# Editing a nanobody against Brucella suis protein BR0251

The target is UPF0262 protein BR0251/BS1330_I0252 from Brucella suis biovar 1.

Target sequence: MTADVPNARLVDVELDESIGRSTPDVEHERAVAIFDLIEENSFHPVGDQKGGPYRLKLSLMESRLIFSITRENGDAVATHILSLTPLRRVVRDYFMICESYYQAIRSATPSKIEAIDMGRRGLHNEGSQTLQARLKGKIEVDFDTARRLFTLVCVLHWRG

Starting nanobody, numbered sequentially along the chain: ELQLVESGGGLVQAGGSLTVSCAASGFTLSAYIMGWSRQAPGKERELVAAIFRDGTTSYADTVKGRFTISRDNAKNTLYLQMNSLKPEDTAMYYCAKLLSYFQLRFDYWGQGTQVTVSG

Here is the predicted structure of the unmutated complex.
């Protein structure tokens, strides 16, 4: 359960062409999410005894997110398919509350900002917990890594 | 790790000026909407200024025309220039990472810096 292999972390995340390109603002948010994930993470494919560091390629197929995991040298480690259906509501609600937060900042409405931010943090935690649970038995990640992965999942579905 | 460290607070007489600053580490300031909030004793926290990624700004009506938010991207530092200070501006001032649509990796508030306006 505890990561006992060396370098159990991601060093690279690539988005396959199946995800497609988007507006500059969306591409910026994708880049930020990937950078934050790579900067510090705990990532261990279940069953791997050799250890990392790992590379991740994300592909999208019919509302499923495909995790293609290799070692830094390119050797295949694992491929996992994650259905995004259990995350749809929380991702949608998170988009809505992020927009509300943005508009509250724009208008500088102090009494609403703190309440909206508490709700935003709560929804993000809910999505992160759901994602971490869905990865259990496939990829072991700590909660901070699950939070960064949940952010990335949100950005992959954001239209700007 | 990720930190926001405020400084530059102090005691100043009414009508005076003061600049507070916030050094950010562990993330790039310009990738986010940044802001300054304040909290006086017994009051709720109040957003007073924000700066957006494109450099545009917003201000609460209570400080508009007196306060100026700015940033230095090379130093990764946020500033709040406060002019024509009033006793009601007395508060603990916090810099905050307000919004990247999808970023919730750390606490958005530092330890704060006290600004006290006498007179």
């Amino acid at each position: 359960m505890t990561a006992d292999v060396p370098n159990a972390r991601l060093v690279d995340v690539e988005l396959d062409e199946s995800i497609g390109r988007s507006t500059p603002d969306v591409e910026h948010e994708r880049a930020v999410a990937i950078f934050d994930l790579i900067e510090e993470n705990s990532f261990h494919p279940v069953g791997d005894q050799k250890g990392g560091p790992y590379r991740l390629k994300l592909s999208l197929m019919e509302s499923r997110l495909i995790f293609s995991i290799t070692r830094e040298n390119g050797d295949a480690v694992a491929t996992h398919i994650l259905s995004l259906t259990p995350l749809r509501r929380v991702v949608r609600d998170y988009f809505m509350i992020c927009e509300s937060y943005y508009q509250a900042i724009r208008s500088a409405t102090p009494s609403k900002i703190e309440a909206i931010d508490m709700g935003r943090r709560g929804l993000h935690n809910e999505g992160s917990q759901t994602l971490q649970a869905r990865l259990k038995g496939k990829i072991e990640v700590d909660f901070d890594t699950a939070r960064r992965l949940f952010t990335l999942v949100c950005v992959l579905h954001w239209r700007g | 790790e990720l930190q926001l460290v405020e400084s530059g607070g102090g005691l100043v007489q009414a009508g005076g000026s003061l600049t507070v600053s916030c050094a950010a580490s562990g993330f790039t300031l310009s990738a986010y909407i940044m802001g300054w909030s304040r909290q006086a004793p017994g009051k709720e926290r109040e957003l007073v200024a924000a700066i957006f990624r494109d450099g545009t700004t917003s201000y609460a009506d209570t400080v508009k025309g007196r306060f100026t938010i700015s940033r230095d991207n090379a130093k990764n530092t946020l500033y709040l220039q406060m002019n024509s200070l009033k006793p009601e501006d007395t508060a603990m001032y916090y810099c905050a990472k307000l919004l990247s649509y999808f970023q919730l990796r750390f606490d958005y508030w530092g330890q704060g810096t006290q600004v006290t306006v006498s007179g």

All structures and outcomes here are computed predictions, untested in the lab.

## 1. What does Y101A+F102L+R105N do?

All three edits sit in the binder's third binding loop, CDR3. Binder Y101 hydrogen-bonds to target E99, F102 rests in a hydrophobic patch including target Y94, F95, V155 and W158, and R105 lies against target D36 and R148.

Result: The edits are predicted to be harmless but bring no gain, so the starting nanobody remains the working design. L102 keeps the hydrophobic contacts, A101 touches only target W158, and N105 hydrogen-bonds to target R121 and N125. The new bonds may offset those lost.

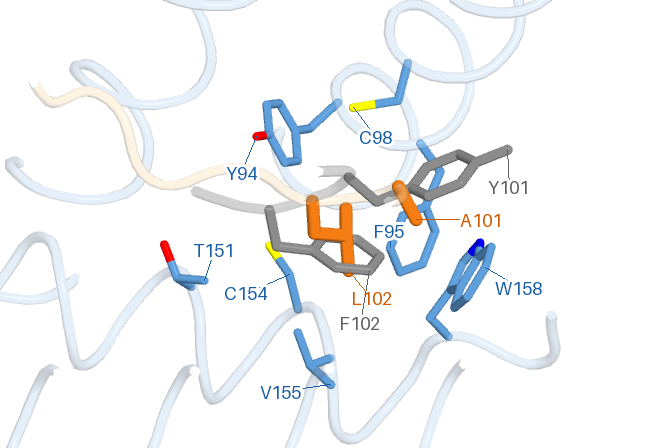
F102L and Y101A near target Y94, F95 and W158, with old side chains gray, new ones orange and target residues blue. In every panel, a dashed line is a polar contact in that particular model; the description keeps to bonds found in a majority of the models.

## 2. How does L99W+F102Y+R105N fare?

Binder L99 touches target Y101, Y102 and I105. It grows larger, while F102 gains a hydroxyl in the hydrophobic patch and R105 loses its charge beside target R148.

Result: The modelled interface holds level, and the working design stays. W99 additionally reaches target C98 and R120, and N105 bonds to target D117 and R120. The new tyrosine loses target C154 and W158, so gains and losses may cancel.

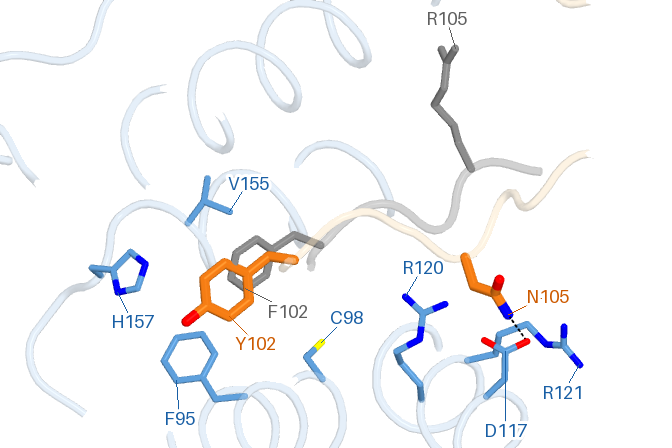
F102Y and R105N with target F95, V155, D117 and R120.

## 3. What comes of L98R+Y101K+Q103L?

Binder L98 touches target I105, binder Y101 bonds to target E99, and Q103 bonds to target D36.

Result: The calculation has no preference, and the edits are dropped. R98 forms salt bridges with target D36 and E39, and K101 with target E99, while L103 cannot keep the hydrogen bond. Salt bridges may add little here because charged groups must shed water to pair.

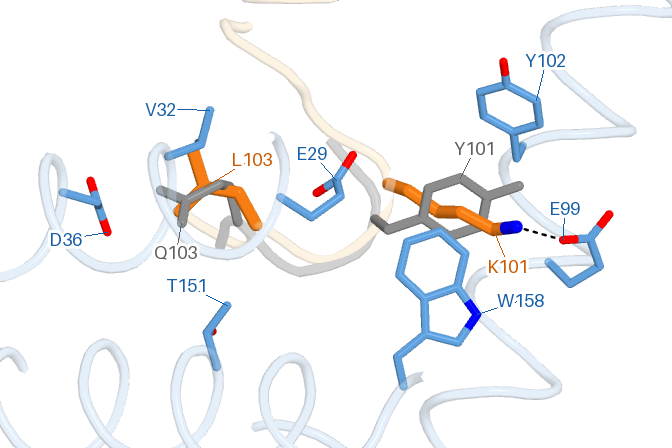
Y101K and Q103L with target D36, E99 and W158.

## 4. Does Y101R+Q103S make a difference?

Binder Y101 lies against target C98, E99, Y102 and W158, and Q103 against target V32 and D36.

Result: The variant is predicted to be neutral and is not kept. R101 makes a salt bridge with target E99 and still touches target Y102 and W158, while S103 retains the bond to target D36. Each appears to cover its predecessor's job.

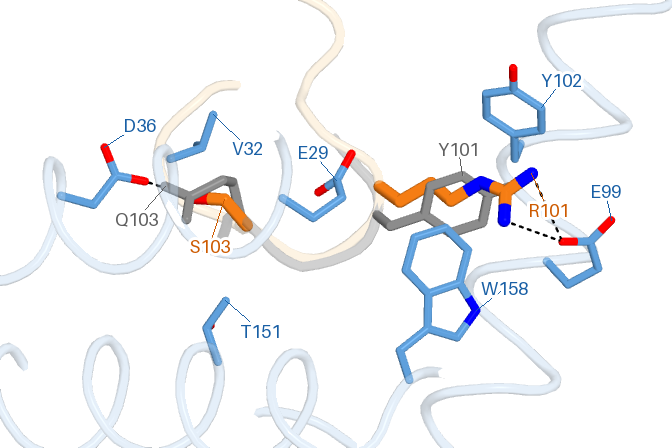
Y101R and Q103S with target D36, E99 and Y102.

## 5. What happens with Y32D+Y101I+F102M?

Binder Y32, in CDR1, only grazes target V32 and D36. The rings of binder Y101 and F102 both meet target W158.

Result: The modelled interface deteriorates, and the working design stands. The nanobody cannot be placed reliably, leaving no contacts to interpret. Losing three rings or putting an acid near target D36 could be responsible, but no edit is isolated.

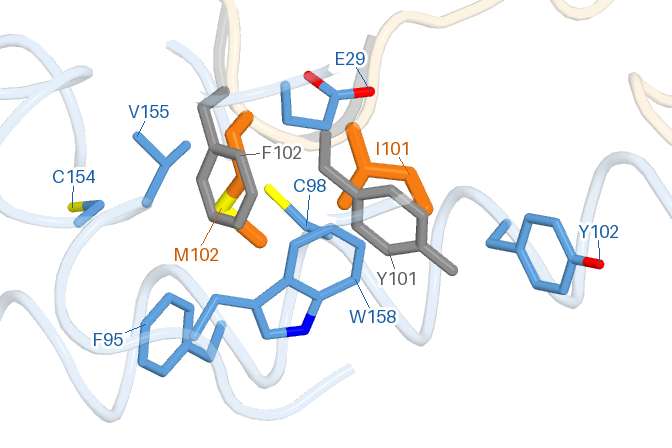
F102M and Y101I with target F95, C98 and W158.

## 6. Where does F102L+Q103Y+R105Q lead?

Binder F102 occupies the hydrophobic patch, while Q103 and R105 both contact target D36.

Result: This variant is disfavored by the calculation and discarded. No dependable binding geometry emerges. Since F102L is tolerated in variant 1, suspicion falls on the bulky Y103, on Q105 or on the combination.

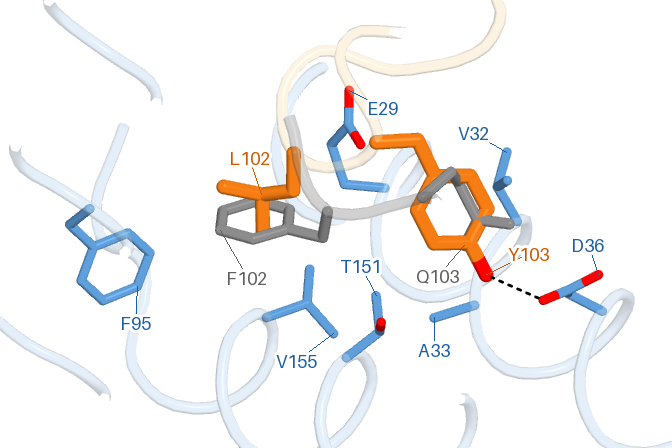
F102L and Q103Y with target V32, D36 and F95.

## 7. What does L99P+L104D do?

Binder L99 leans on target Y101, Y102 and I105, and L104 on target Y94 and R120.

Result: The modelled interface improves, making this the working design. D104 meets target H124 and forms a salt bridge with target R147, P99 touches only target Y101, and the backbone of binder Q103 gains a bond to target R120. An acid plausibly suits this basic region, and proline may steady the loop, though their shares cannot be separated.

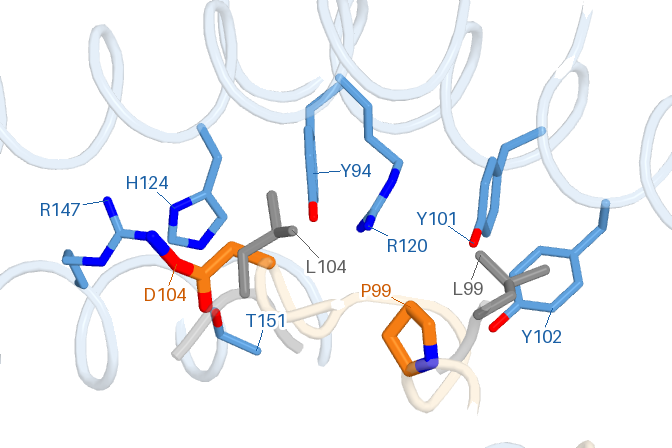
L104D and L99P with target Y101, R120, H124 and R147.

## 8. How does Y101R+F102L+Q103S fare?

Binder Y101 and Q103 still bond to target E99 and D36 respectively, with F102 in the hydrophobic patch between them.

Result: The edits are predicted to be slightly helpful and are carried forward. R101 pairs with target E99, L102 adds target C98 to its neighbors, and the S103 backbone bonds to target Y94 and R120. Smaller side chains at 102 and 103 may let this version of the loop settle closer.

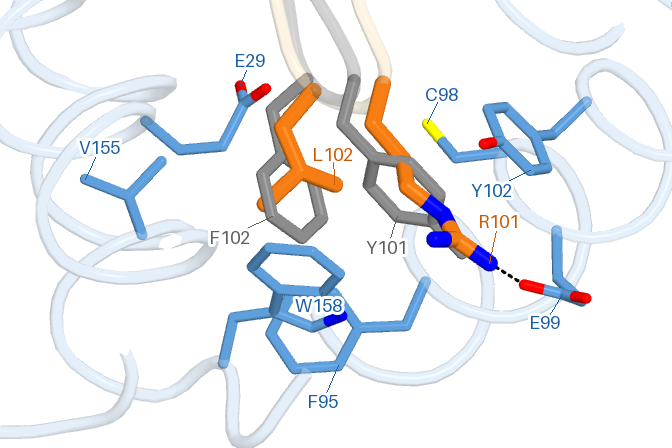
F102L and Y101R with target F95, C98, E99 and W158.

## 9. What comes of P99R+L102F+F106Y?

Binder P99 touches target Y101, L102 fills the hydrophobic patch, and F106, also in CDR3, rests against target R147.

Result: The combination is predicted to be harmful and is dropped. R99 pairs with target D117 but sits close to target R120 and R121, F102 keeps the patch, and Y106 shifts to target R121. Repulsion or lost loop stiffness might matter in this combination, but the contacts single out no cause.

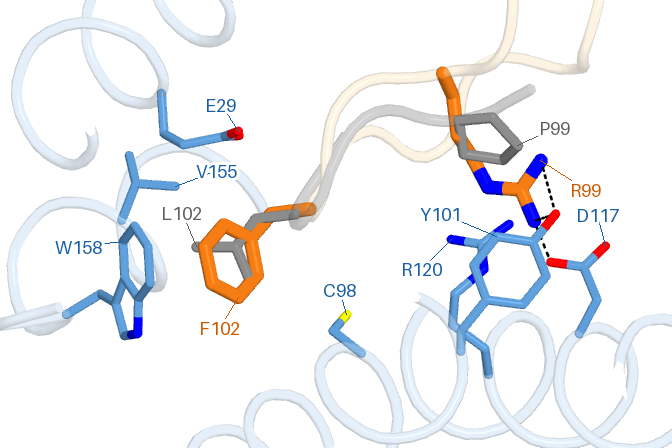
L102F and P99R with target Y101, D117, R120 and W158.

## 10. Does P99Y+R105H+F106H make a difference?

Binder P99 and F106 contact target Y101 and R147 respectively, and R105 sits near the similarly charged target R148.

Result: Little changes in the prediction, so the working design stays. Y99 hydrogen-bonds to the backbone of target C98, H105 to target D36, and H106 to target R121 and R147. Binder S103 loses its backbone bond to target R120, perhaps offsetting these additions.

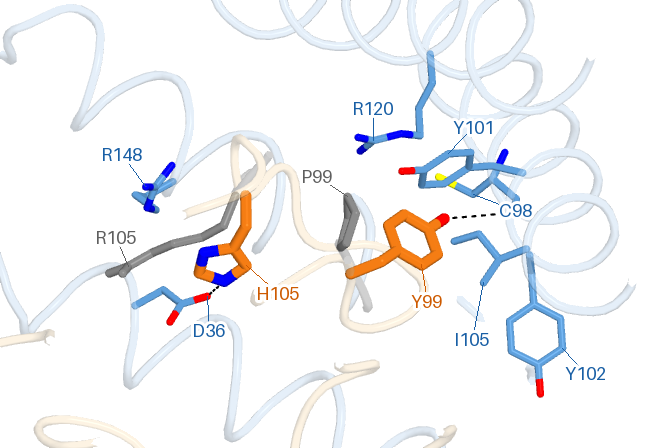
P99Y and R105H with target D36, C98, Y101 and R148.

## 11. What happens with R101Y+L102F+S103G?

Binder R101 pairs with target E99, L102 sits in the patch, and S103 holds target Y94 and R120 through its backbone.

Result: The edits are predicted to be harmless, though they are not adopted. Binder Y101 hydrogen-bonds to target E99, and F102 covers the patch. G103 keeps both backbone bonds, suggesting that this position needs no side chain.

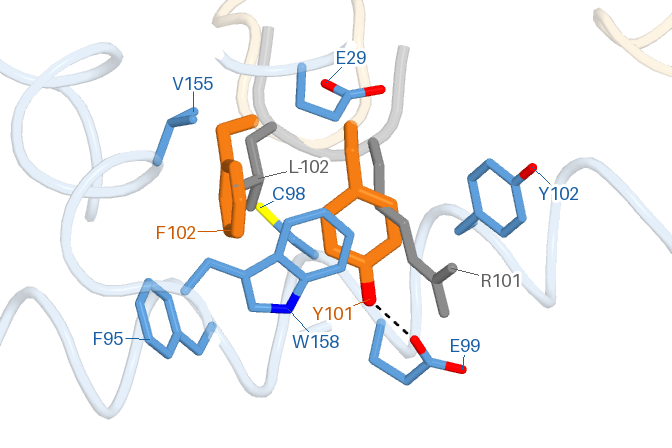
L102F and R101Y with target F95, E99 and W158.

## 12. Where does I33V+F106P+D107P lead?

Binder I33, in CDR1, touches target Y102. Toward the end of CDR3, F106 meets target R147, while D107 has no lasting partner on the target.

Result: The calculation favors this variant, which becomes the working design. V33 and P107 only brush the target and P106 makes no stable contact, though binder framework residue L47 now reaches target I105. These contacts hardly explain the gain, but the prolines may help hold CDR3 in shape.

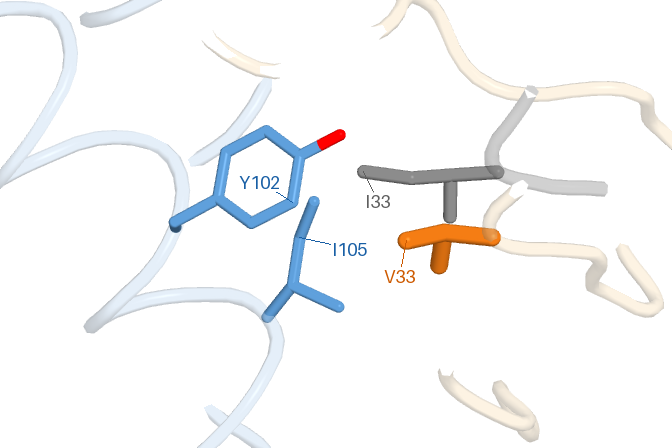
I33V with target Y102 and I105.

## 13. What does P99R+R101F+L102F do?

Binder P99 touches target Y101, R101 has its salt bridge to target E99, and L102 occupies the patch.

Result: The modelled interface neither improves nor deteriorates, and the working design is retained. F101 lies against target F95, C98, E99 and Y102, and F102 stays in the patch. R99 bonds to target Y94 and again neighbors target R120, so the setback in variant 9 probably depends on the surrounding residues.

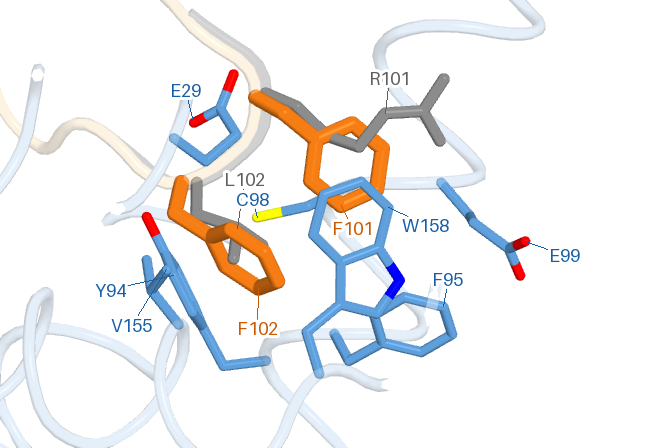
L102F and R101F with target Y94, F95, E99 and W158.

## 14. How does T56S+S58G+R101F fare?

In CDR2, binder T56 hydrogen-bonds to target R106, and S58 to the backbone of target I105. Binder R101 contacts target E99, Y102 and W158.

Result: The modelled interface improves, and all three edits are kept. S56 preserves its bond, whereas G58 only skims target R106. F101 gives up the salt bridge and nestles among target C98, E99, Y102 and W158, and binder L102 gains target C154. Closer nonpolar packing may help, but F101 also appears in the neutral variant 13, so its companions probably matter.

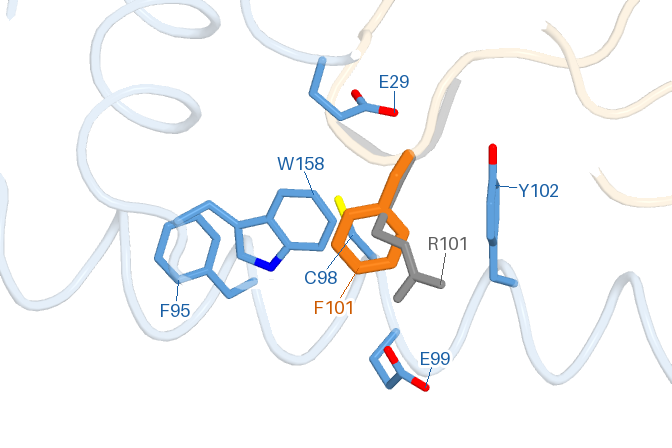
R101F with target C98, E99, Y102 and W158.

## 15. What comes of S56T+L102F?

Binder S56 bonds to target R106, and L102 touches target Y94, F95, C98, C154, V155 and W158.

Result: The calculation rates the two designs about equally, so the working design stands. T56 makes the same bond and F102 covers most of the same surface, suggesting that either residue serves at each position.

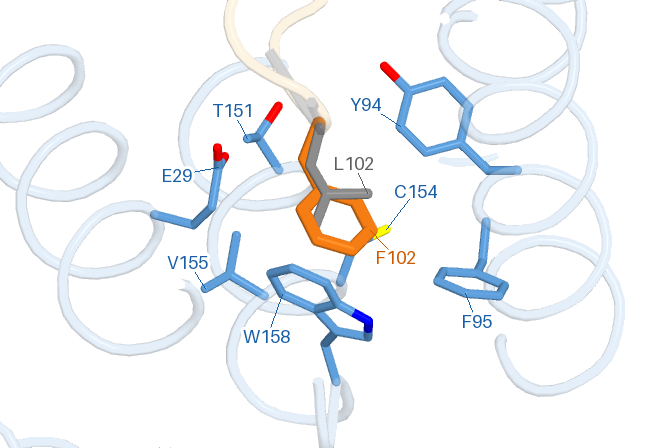
L102F with target Y94, F95, V155 and W158.

## What the predictions favor

The best design is variant 14, which the calculation favors far above the start, with a confidently modelled interface. It carries I33V+T56S+S58G+L99P+Y101F+F102L+Q103S+L104D+F106P+D107P.

Final sequence: ELQLVESGGGLVQAGGSLTVSCAASGFTLSAYVMGWSRQAPGKERELVAAIFRDGSTGYADTVKGRFTISRDNAKNTLYLQMNSLKPEDTAMYYCAKLPSFLSDRPPYWGQGTQVTVSG

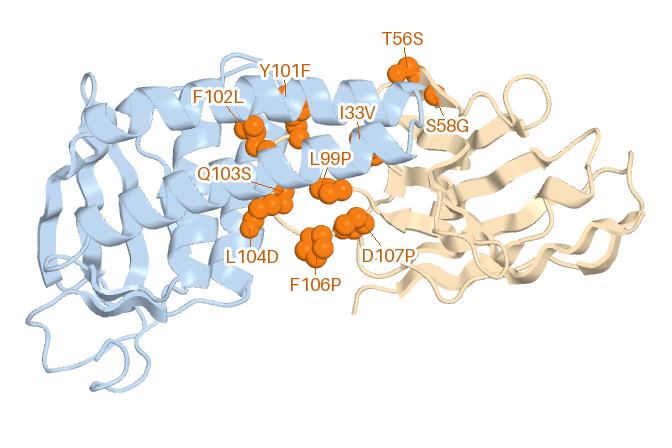
The final complex, with the target pale blue, the binder pale orange and side chains that differ from the start as orange spheres.

The predictions favor a CDR3 with leucine or phenylalanine at 102, seated against target Y94, F95, V155 and W158. Binder position 101 is more permissive, with phenylalanine in the best design, and serine or glycine suffices at 103. This stretch also anchors itself through backbone bonds to target E29, Y94, Y102 and R120.

Nearby, the favored design places aspartate at binder 104 toward target R147 and R148, with prolines at 99, 106 and 107, although all of these arrive in combinations. Hydrophobic binder residues L47, F52 and L98 gather around target I105, and serine or threonine at binder 56 bonds to target R106.

The combinations to avoid, in the backgrounds tried, are Y32D+Y101I+F102M, F102L+Q103Y+R105Q and P99R+L102F+F106Y. Extra salt bridges and hydrogen bonds often bring no predicted gain, so the calculation appears to reward a well-seated loop more than added polar contacts.